Side-chain choices for a nanobody against a plant prolyl isomerase

The target is a peptidyl-prolyl cis-trans isomerase from a flowering plant, or possibly one domain of it. The binder is a 116-residue nanobody.

Target sequence: MWASAEGGAPEVTLETSMGSFTVELYYKHAPRTCRNFIELSRRGYYDNVKFHRIIKDFIVQGGDPTGTGRGGESIYGAKFEDEIKRELKHTGAGILSMANAGPNTNGSQFFITLAPCPSLDGKHTIFGRVCRGMEIIKRLGSVQTDNNDRPIHDVKILRTSVKD

Starting binder: QLQLVESGGGLVQAGGSMRLSCAASGSIRHNTMGWHRQAPGKQRELVAAIYETSQEYDDSVKGRFTISRDNTKNTVYLQMNSLKVEDTAVYYCARIESFMKPPDYWGQGTQVTVSS

Predicted complex (target, then binder):
């Protein structure tokens, strides 16, 4: 199921209410994190899950089936450790990284950067990048939000598909 | 509702050590707690964070600073060794909901001054 070292990086396409985008995963840098994301995607865990927090010029965050920002579980049955590599930094838009609530608190929530985010370096596992559909990410990043950065009108992942 | 009170700051010579304490008015057992610092003319920055026994440090302090906690006393500590002049700052204790958000509770801060 997992891509070989000779195959391309694993990819996941996220079909959203605003269009589809594809991320390529850095499985060599963050193997446990990538395995989690791939398996959750295969299970349909992200189906109909909101992007519950969007901050213009910063991030698009989702992956919490409760939609509250406080939920989401990993395939490991518990929160799991960070896989931070010093050579990977939030240097620009389109970086796929794990949301958390402190060190080693990864579950299912993730974010995609809209701009460089150096303040997040060393605190979040970077595990991929948008390889197609960056215009969809920009569209998501432009939606109207309330005072808690929650989209006024829900924007959602409709389904995911894994290509490994 | 949560109150955080820092203590232990002061003047220390470069190469010296200092221990900061942060007393919380309620349980912090299930929270991520952090130490931040603000040097003159700079923005407040995270120095160290702790969740249960997991710890994370800014690169500038790795190997020199240690964050720890005593849940029975609702207290978080920052042990600072091999202090440098650039460590001079006001140090703040904070409760962290997410590394992607500002902390939701802050202490008043304690000044640490490192002289050469």
């Amino acid at each position: 199921m997992w891509a070989s070292a000779e195959g391309g990086a694993p990819e996941v396409t996220l079909e959203t209410s605003m269009g589809s985008f594809t991320v390529e995963l850095y499985y060599k840098h963050a193997p446990r994190t990538c395995r989690n994301f791939i398996e959750l995607s295969r299970r349909g865990y992200y189906d109909n899950v909101k992007f519950h927090r969007i901050i213009k010029d910063f991030i698009v965050q989702g992956g919490d089936p409760t939609g509250t920002g406080r939920g989401g579980e990993s395939i490991y049955g518990a929160k799991f450790e960070d896989e931070i590599k010093r050579e990977l930094k939030h240097t620009g838009a389109g970086i796929l990284s794990m949301a958390n609530a402190g060190p080693n608190t990864n579950g299912s929530q993730f974010f995609i950067t809209l701009a460089p985010c150096p303040s997040l370096d060393g605190k979040h596992t970077i595990f991929g990048r948008v390889c197609r559909g960056m215009e969809i990410i920009k569209r998501l990043g432009s939606v109207q939000t309330d005072n808690n950065d929650r989209p006024i009108h829900d924007v959602k992942i409709l389904r995911t598909s894994v290509k490994d | 509702q949560l109150q955080l009170v820092e203590s232990g700051g002061g003047l220390v010579q470069a190469g010296g050590s200092m221990r900061l304490s942060c007393a919380a008015s309620g349980s912090i057992r299930h929270n991520t707690m952090g130490w931040h610092r603000q040097a003159p003319g700079k923005q407040r920055e995270l120095v160290a964070a702790i969740y249960e026994t997991s710890q994370e440090y800014d690169d500038s302090v790795k190997g020199r600073f240690t964050i720890s906690r005593d849940n029975t006393k609702n207290t978080v500590y920052l042990q600072m060794n091999s202090l440098k002049v650039e460590d001079t700052a006001v140090y703040y204790c904070a409760r962290i909901e997410s590394f992607m958000k500002p902390p939701d509770y802050w202490g008043q801060g304690t000044q640490v001054t490192v002289s050469s």

The target's site combines strand residues R53, F58, I59, Q61 and F111, helical L120, and loops that include A99 to T105, K123 and H124. Numbering is sequential along each chain and follows no antibody scheme. All structures and outcomes here are computed, not measured. Each mutant is made from the baseline, the best binder so far, and compared with it.

The binder's F99, in CDR3, rests against target G102, P103, K123 and H124. Does F99Y improve predicted binding?

Result: Yes, predicted binding goes up, and F99Y enters the baseline. Y99 keeps the G102 and K123 contacts and forms a hydrogen bond with target N100, backbone to backbone. The benefit may therefore come from how the loop settles rather than directly from the hydroxyl.

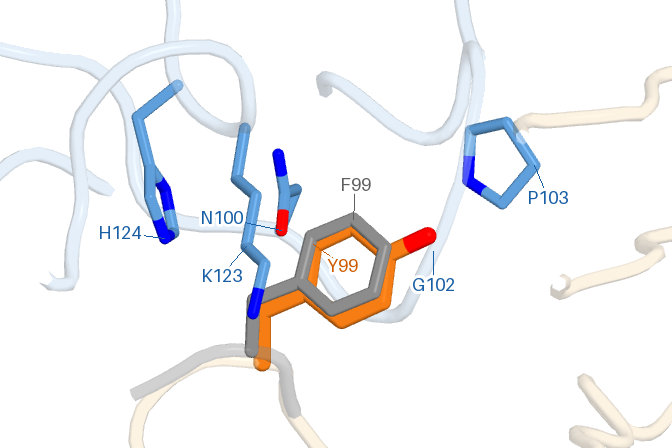
F99Y beside target N100, G102, P103 and K123, with the old side chain gray, the new one orange and target residues blue. The close-ups each come from a single predicted structure, whose polar contacts are dashed; a bond that most other predictions lack is treated as absent in the text.

In the binder's CDR2, Q55 grazes target P103, while E56 lies against P103 and near target D82. Would you expect Q55T with E56D to help engagement?

Result: Yes, the pair should help, and both edits are kept. The P103 contacts persist, but the shorter acid is no longer close to D82. Reduced repulsion is plausible, though neither edit can be credited separately.

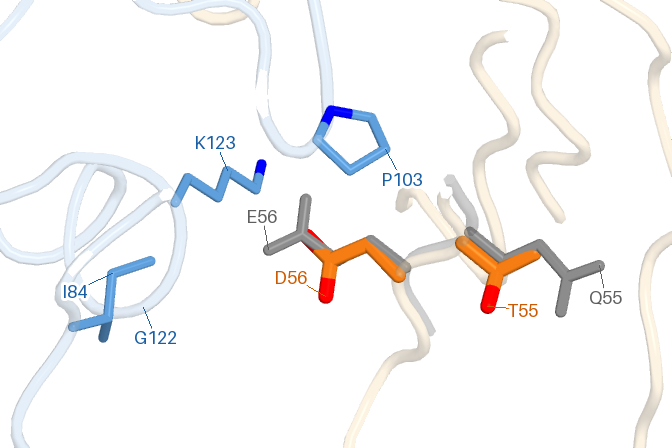
Q55T and E56D with target I84, P103, G122 and K123.

The binder's M100, in CDR3, sits among target I59, A99, F111 and H124, its backbone hydrogen-bonded to R53. Could M100L weaken the modelled interaction?

Result: Unlikely; it is predicted to strengthen it, and M100L joins the baseline. Leucine preserves those contacts and also reaches target L120. Its compact, branched end probably fits this largely hydrophobic pocket more snugly.

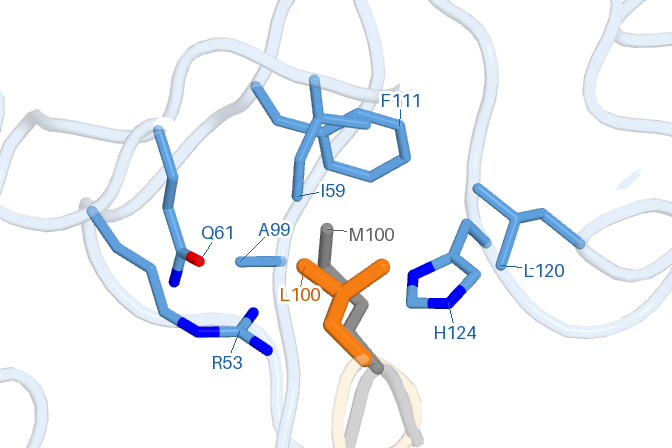
M100L among target I59, A99, F111, L120 and H124.

The binder's S54, in CDR2, touches target P103 and N104 and hydrogen-bonds to the latter. Does S54T cost any predicted binding?

Result: Yes, the predicted loss is large. Threonine still touches N104, but the hydrogen bond and the P103 contact disappear. The extra methyl may force the hydroxyl out of position.

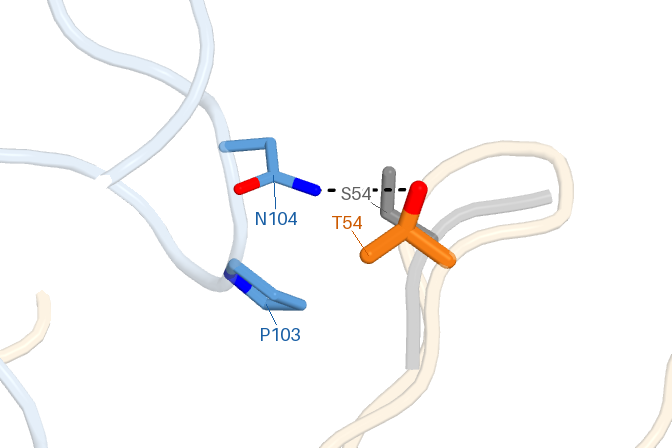
S54T beside target P103 and N104.

The binder's D56 touches target P103, and its S98, in CDR3, hydrogen-bonds to the backbone of target N100. Up, down or flat: how does D56I with S98E affect computed binding?

Result: Computed binding goes far down. The binder shifts, with I56 reaching target K123 and E98 lying against target G69 and R70. Binder positions 98 and 99 both lose their hydrogen bonds to N100. New bonds from Y99 to target Q61 and G69 apparently do not compensate.

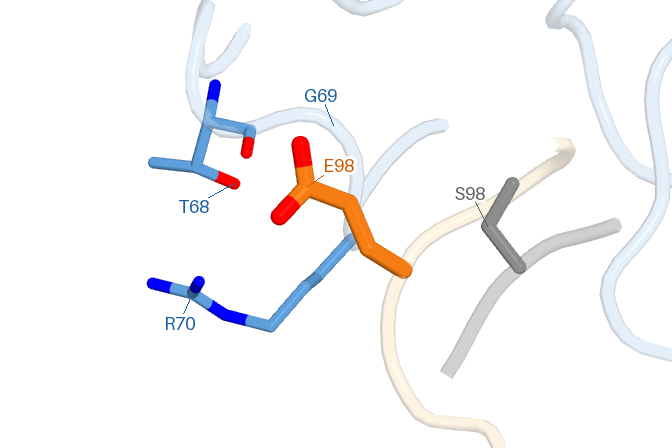
S98E near target T68, G69 and R70, with the old binder overlaid on the mutant's pose.

The binder's Y51, in CDR2, lies against target K79, P103 and T105, while its L100 occupies the hydrophobic pocket. Does Y51L with L100Y improve predicted binding?

Result: No, this mutant is predicted to bind far worse. It cannot be placed reliably on the target, so contacts offer no explanation, and this pairing alone cannot assign blame.

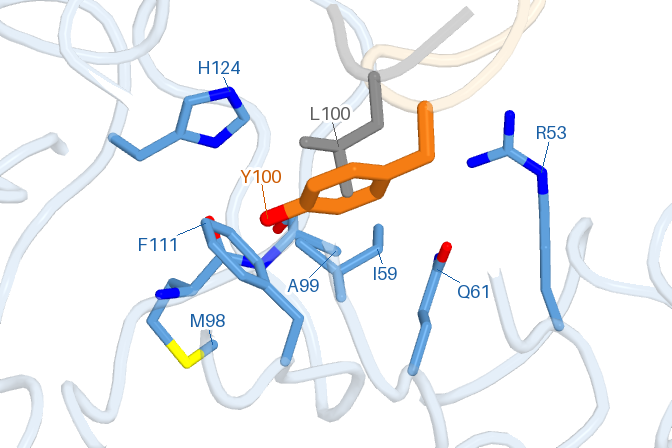
L100Y overlaid on the baseline's pose, with target R53, I59, Q61 and F111.

The binder's S98 bonds to the backbone of target N100, and its K101, also in CDR3, rests against target R53 despite their shared positive charge. Would you expect S98D with K101G to help engagement?

Result: No, the pair is expected to hinder it severely. D98 forms a salt bridge with R53 in place of the N100 bond, G101 hardly reaches R53, and binder L100 loses its backbone bond to that arginine. Better charge pairing seems a poor trade for these contacts.

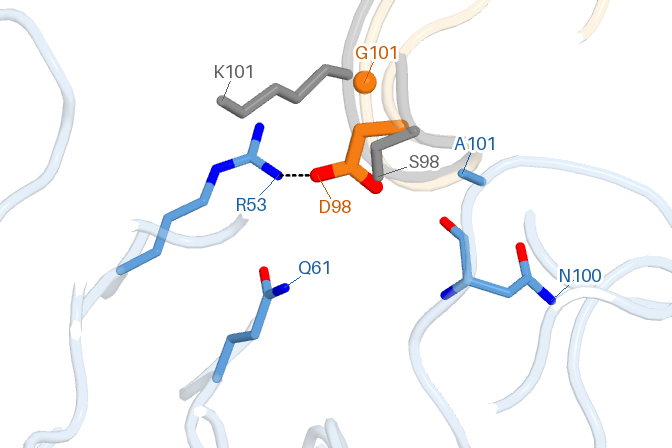
S98D and K101G with target R53, Q61, N100 and A101.

In the current baseline, Y99 touches target N100, G102, P103 and K123 and shares a backbone hydrogen bond with N100. Could Y99R weaken the modelled interaction?

Result: Yes, it is predicted to weaken it. Arginine keeps the backbone bond and adds hydrogen bonds to N100 and G102, but leaves P103, and binder S98 loses its bond to N100. An aromatic ring may seat this loop better than a flexible polar chain.

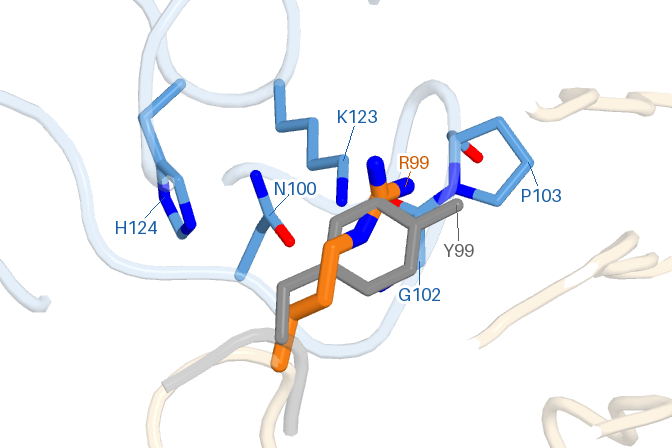
Y99R beside target N100, G102, P103 and K123.

The binder's T55 only brushes target P103. Does T55E cost anything in predicted binding?

Result: No cost; predicted binding holds, though without a gain the baseline retains T55. Glutamate likewise just skims P103, probably too peripheral for its charge to matter.

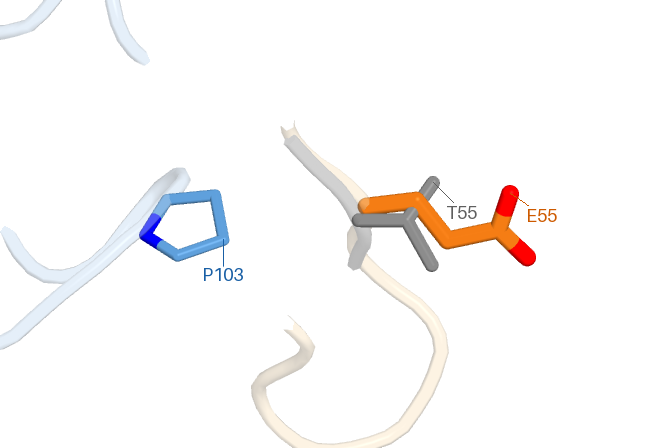
T55E beside target P103.

The binder's N31, in CDR1, has no consistent target contact. Is computed binding up, down or flat with N31Y?

Result: Computed binding is flat, and N31 stays. Tyrosine finds no lasting partner either, so its larger surface presumably goes unused.

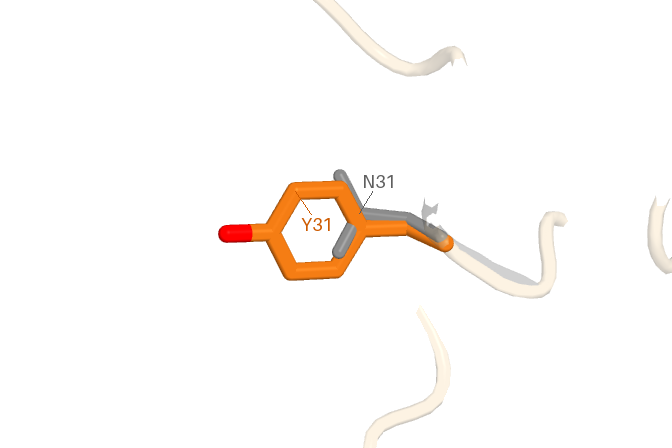
N31Y, with no target residue near enough to be drawn.

The binder's D56 meets target P103, and its S98 bonds to the backbone of target N100. Does D56M with S98M make predicted binding better?

Result: No, predicted binding is much worse. M56 still meets P103, but M98 loses the hydrogen bond and only brushes target Q61, G69, N100, A101 and Q109. The missing hydroxyl is a reasonable suspect, although the edits are not separated.

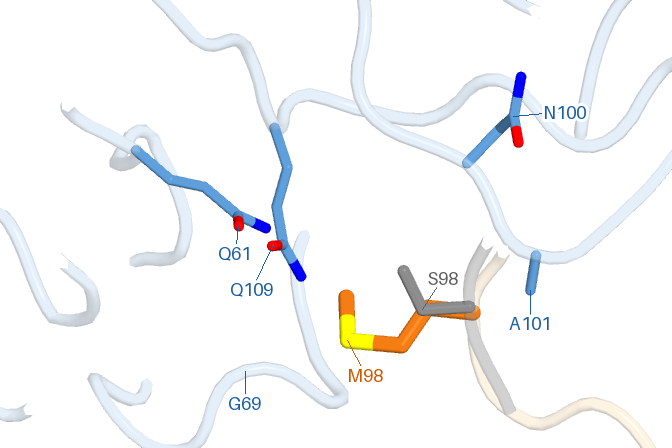
S98M among target Q61, G69, N100, A101 and Q109.

The binder's Y51 spans target K79, P103 and T105, while its S98 bonds to target N100. Would you expect Y51K with S98T to aid engagement?

Result: No, it is expected to hinder engagement greatly. T98 preserves the hydrogen bond, but K51 loses K79, and binder Y99 loses its bond and packing with N100. Replacing a ring with a positive charge near K79, crowding position 98, or both could be responsible.

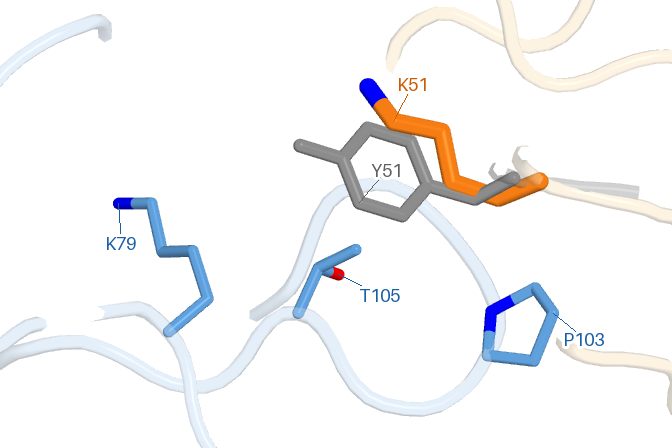
Y51K beside target K79, P103 and T105.

The binder's L100 contacts target I59, A99, F111, L120 and H124, with a backbone bond to R53. Could L100I weaken the modelled interaction?

Result: Yes, a weaker interaction is predicted. Isoleucine loses A99, L120 and the R53 bond, and binder S98 loses its bond to target N100. Since the two side chains are isomers, branching closer to the backbone is the likely problem.

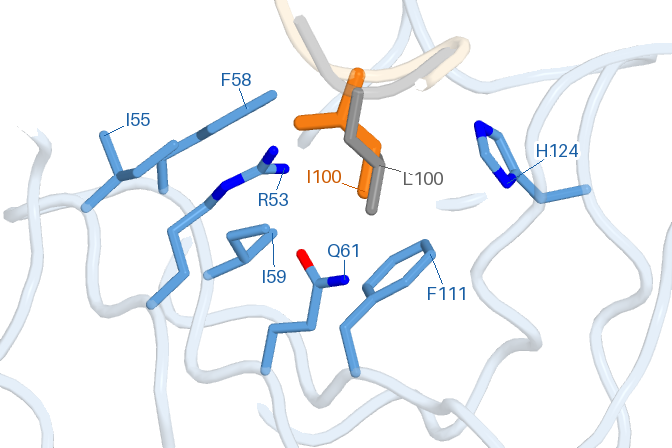
L100I among target R53, I59, F111 and H124.

The binder's K101 lies against the similarly charged target R53. Does K101G alone cost any predicted binding?

Result: Yes, predicted binding is reduced. Glycine scarcely contacts R53, and binder S98 loses its bond to target N100. Lost packing and a floppier loop may outweigh any relief from repulsion. The earlier mutant combining this edit with S98D fares worse still, suggesting that aspartate adds its own harm.

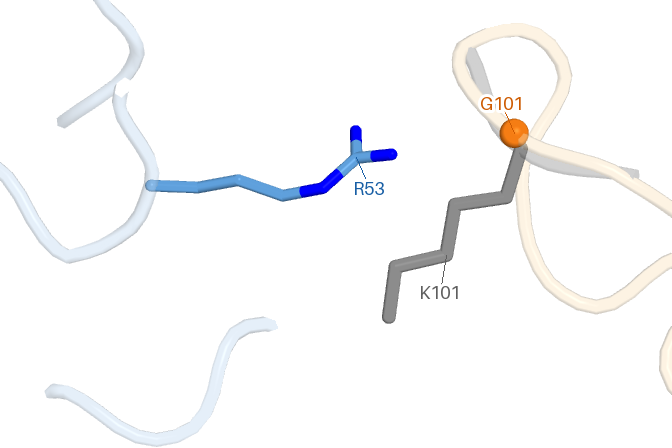
K101G beside target R53.

The binder's L100 fills the pocket formed by target I59, A99, F111, L120 and H124. Up, down or flat: where does L100Y alone take computed binding?

Result: Computed binding goes sharply down. Tyrosine reaches target F58 and hydrogen-bonds to Q61, but gives up A99 and F111. Binder T32, Y51 and Y99 also lose interactions with target G102, P103 and N100, respectively. The bulky ring may pry the binder from that loop.

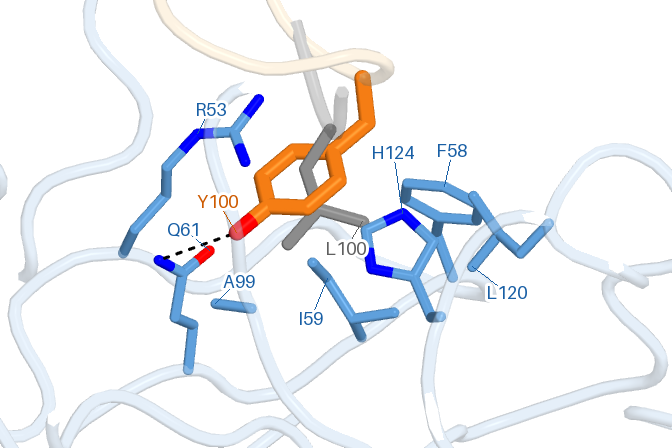
L100Y among target R53, F58, I59, Q61 and A99.

The ring of the binder's Y51 covers target K79, P103 and T105. Does Y51G give better predicted binding?

Result: No, it is predicted to bind worse. Glycine retains only a glancing contact with P103, and binder Y99 loses its backbone bond to target N100. The ring probably both supplies packing and steadies the neighbouring interface.

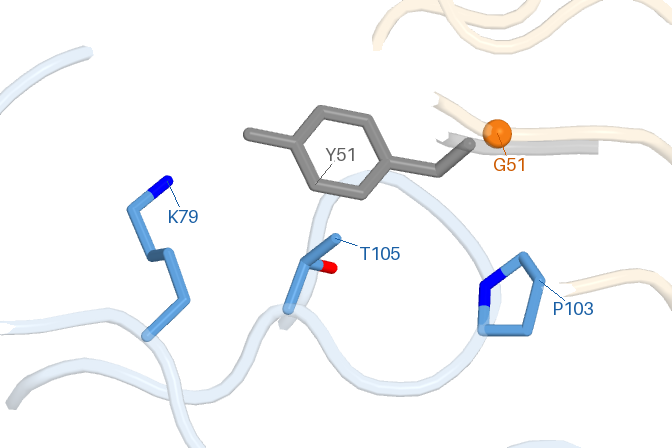
Y51G beside target K79, P103 and T105.

The binder's L100 nestles among target I59, A99, F111, L120 and H124 and bonds through its backbone to R53. Would you expect L100F to help engagement?

Result: No, it is predicted to hinder it badly. Phenylalanine adds contact with target F58 and Q61 but loses A99 and the R53 bond, while binder T32, Y51 and S98 lose interactions with the target's loop. Because tyrosine fares similarly, ring bulk is a likelier cause than polarity.

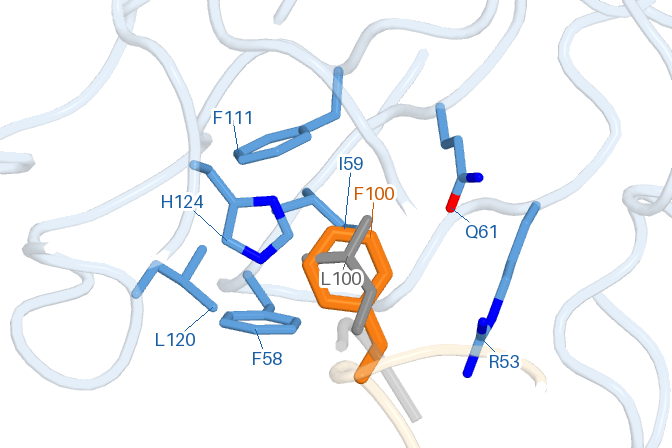
L100F among target R53, F58, I59, Q61 and F111.

The binder's H30, in CDR1, makes no persistent contact with the target. Could H30D weaken the modelled interaction?

Result: Unlikely; it is predicted to stay similar, and the baseline keeps H30. Aspartate also lacks a stable contact, which probably explains the indifference.

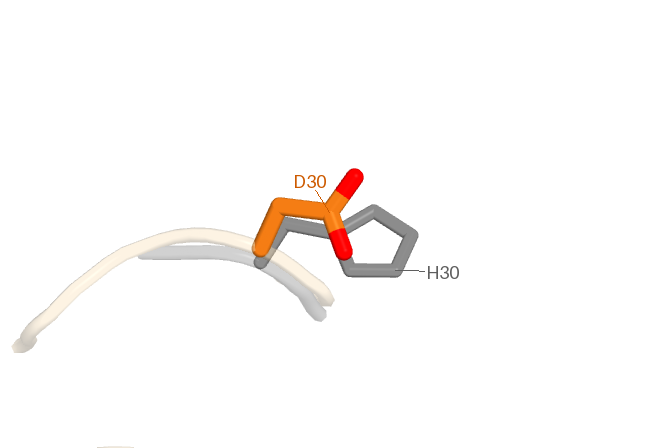
H30D, with no target residue close enough to show.

The best design overall carries F99Y, Q55T, E56D and M100L. Its interface is confidently modelled, and it is predicted to bind far better than the start.

Final binder: QLQLVESGGGLVQAGGSMRLSCAASGSIRHNTMGWHRQAPGKQRELVAAIYETSTDYDDSVKGRFTISRDNTKNTVYLQMNSLKVEDTAVYYCARIESYLKPPDYWGQGTQVTVSS

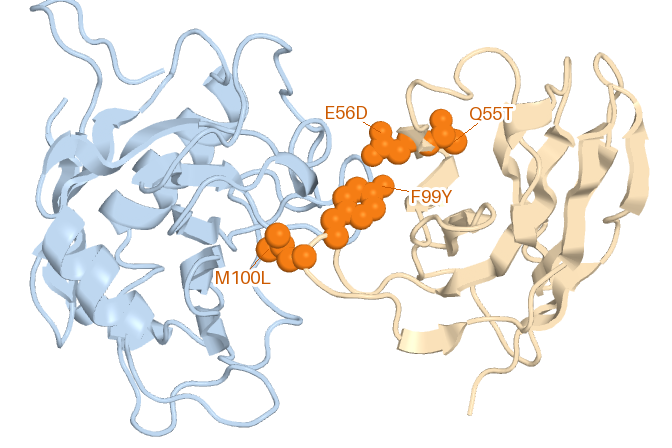
The whole final complex, with the target pale blue, the binder pale orange and side chains that differ from the start as orange spheres.

The predictions favor a binder that fills the hydrophobic pocket while holding the target's N100 to T105 loop. In CDR3, that means leucine at 100, ahead of methionine or isoleucine and far ahead of either aromatic tried. Tyrosine is preferred at 99, and lysine over glycine at 101 despite nearby target R53. Serine looks safest at 98, although every replacement comes with another edit.

In CDR2, the predictions favor tyrosine at 51 for packing and serine at 54 for its hydrogen bond to target N104. Aspartate at 56 does well alongside either threonine or glutamate at 55. Binder T32 bonds to the backbone of target A101 but is untested, while the edits at 30 and 31 make little difference. The changes to avoid are added bulk in the pocket, branching next to the backbone at 54 or 100, glycine in place of a packing side chain, and new polar contacts gained at the expense of the hydrogen bonds to target R53 and N100.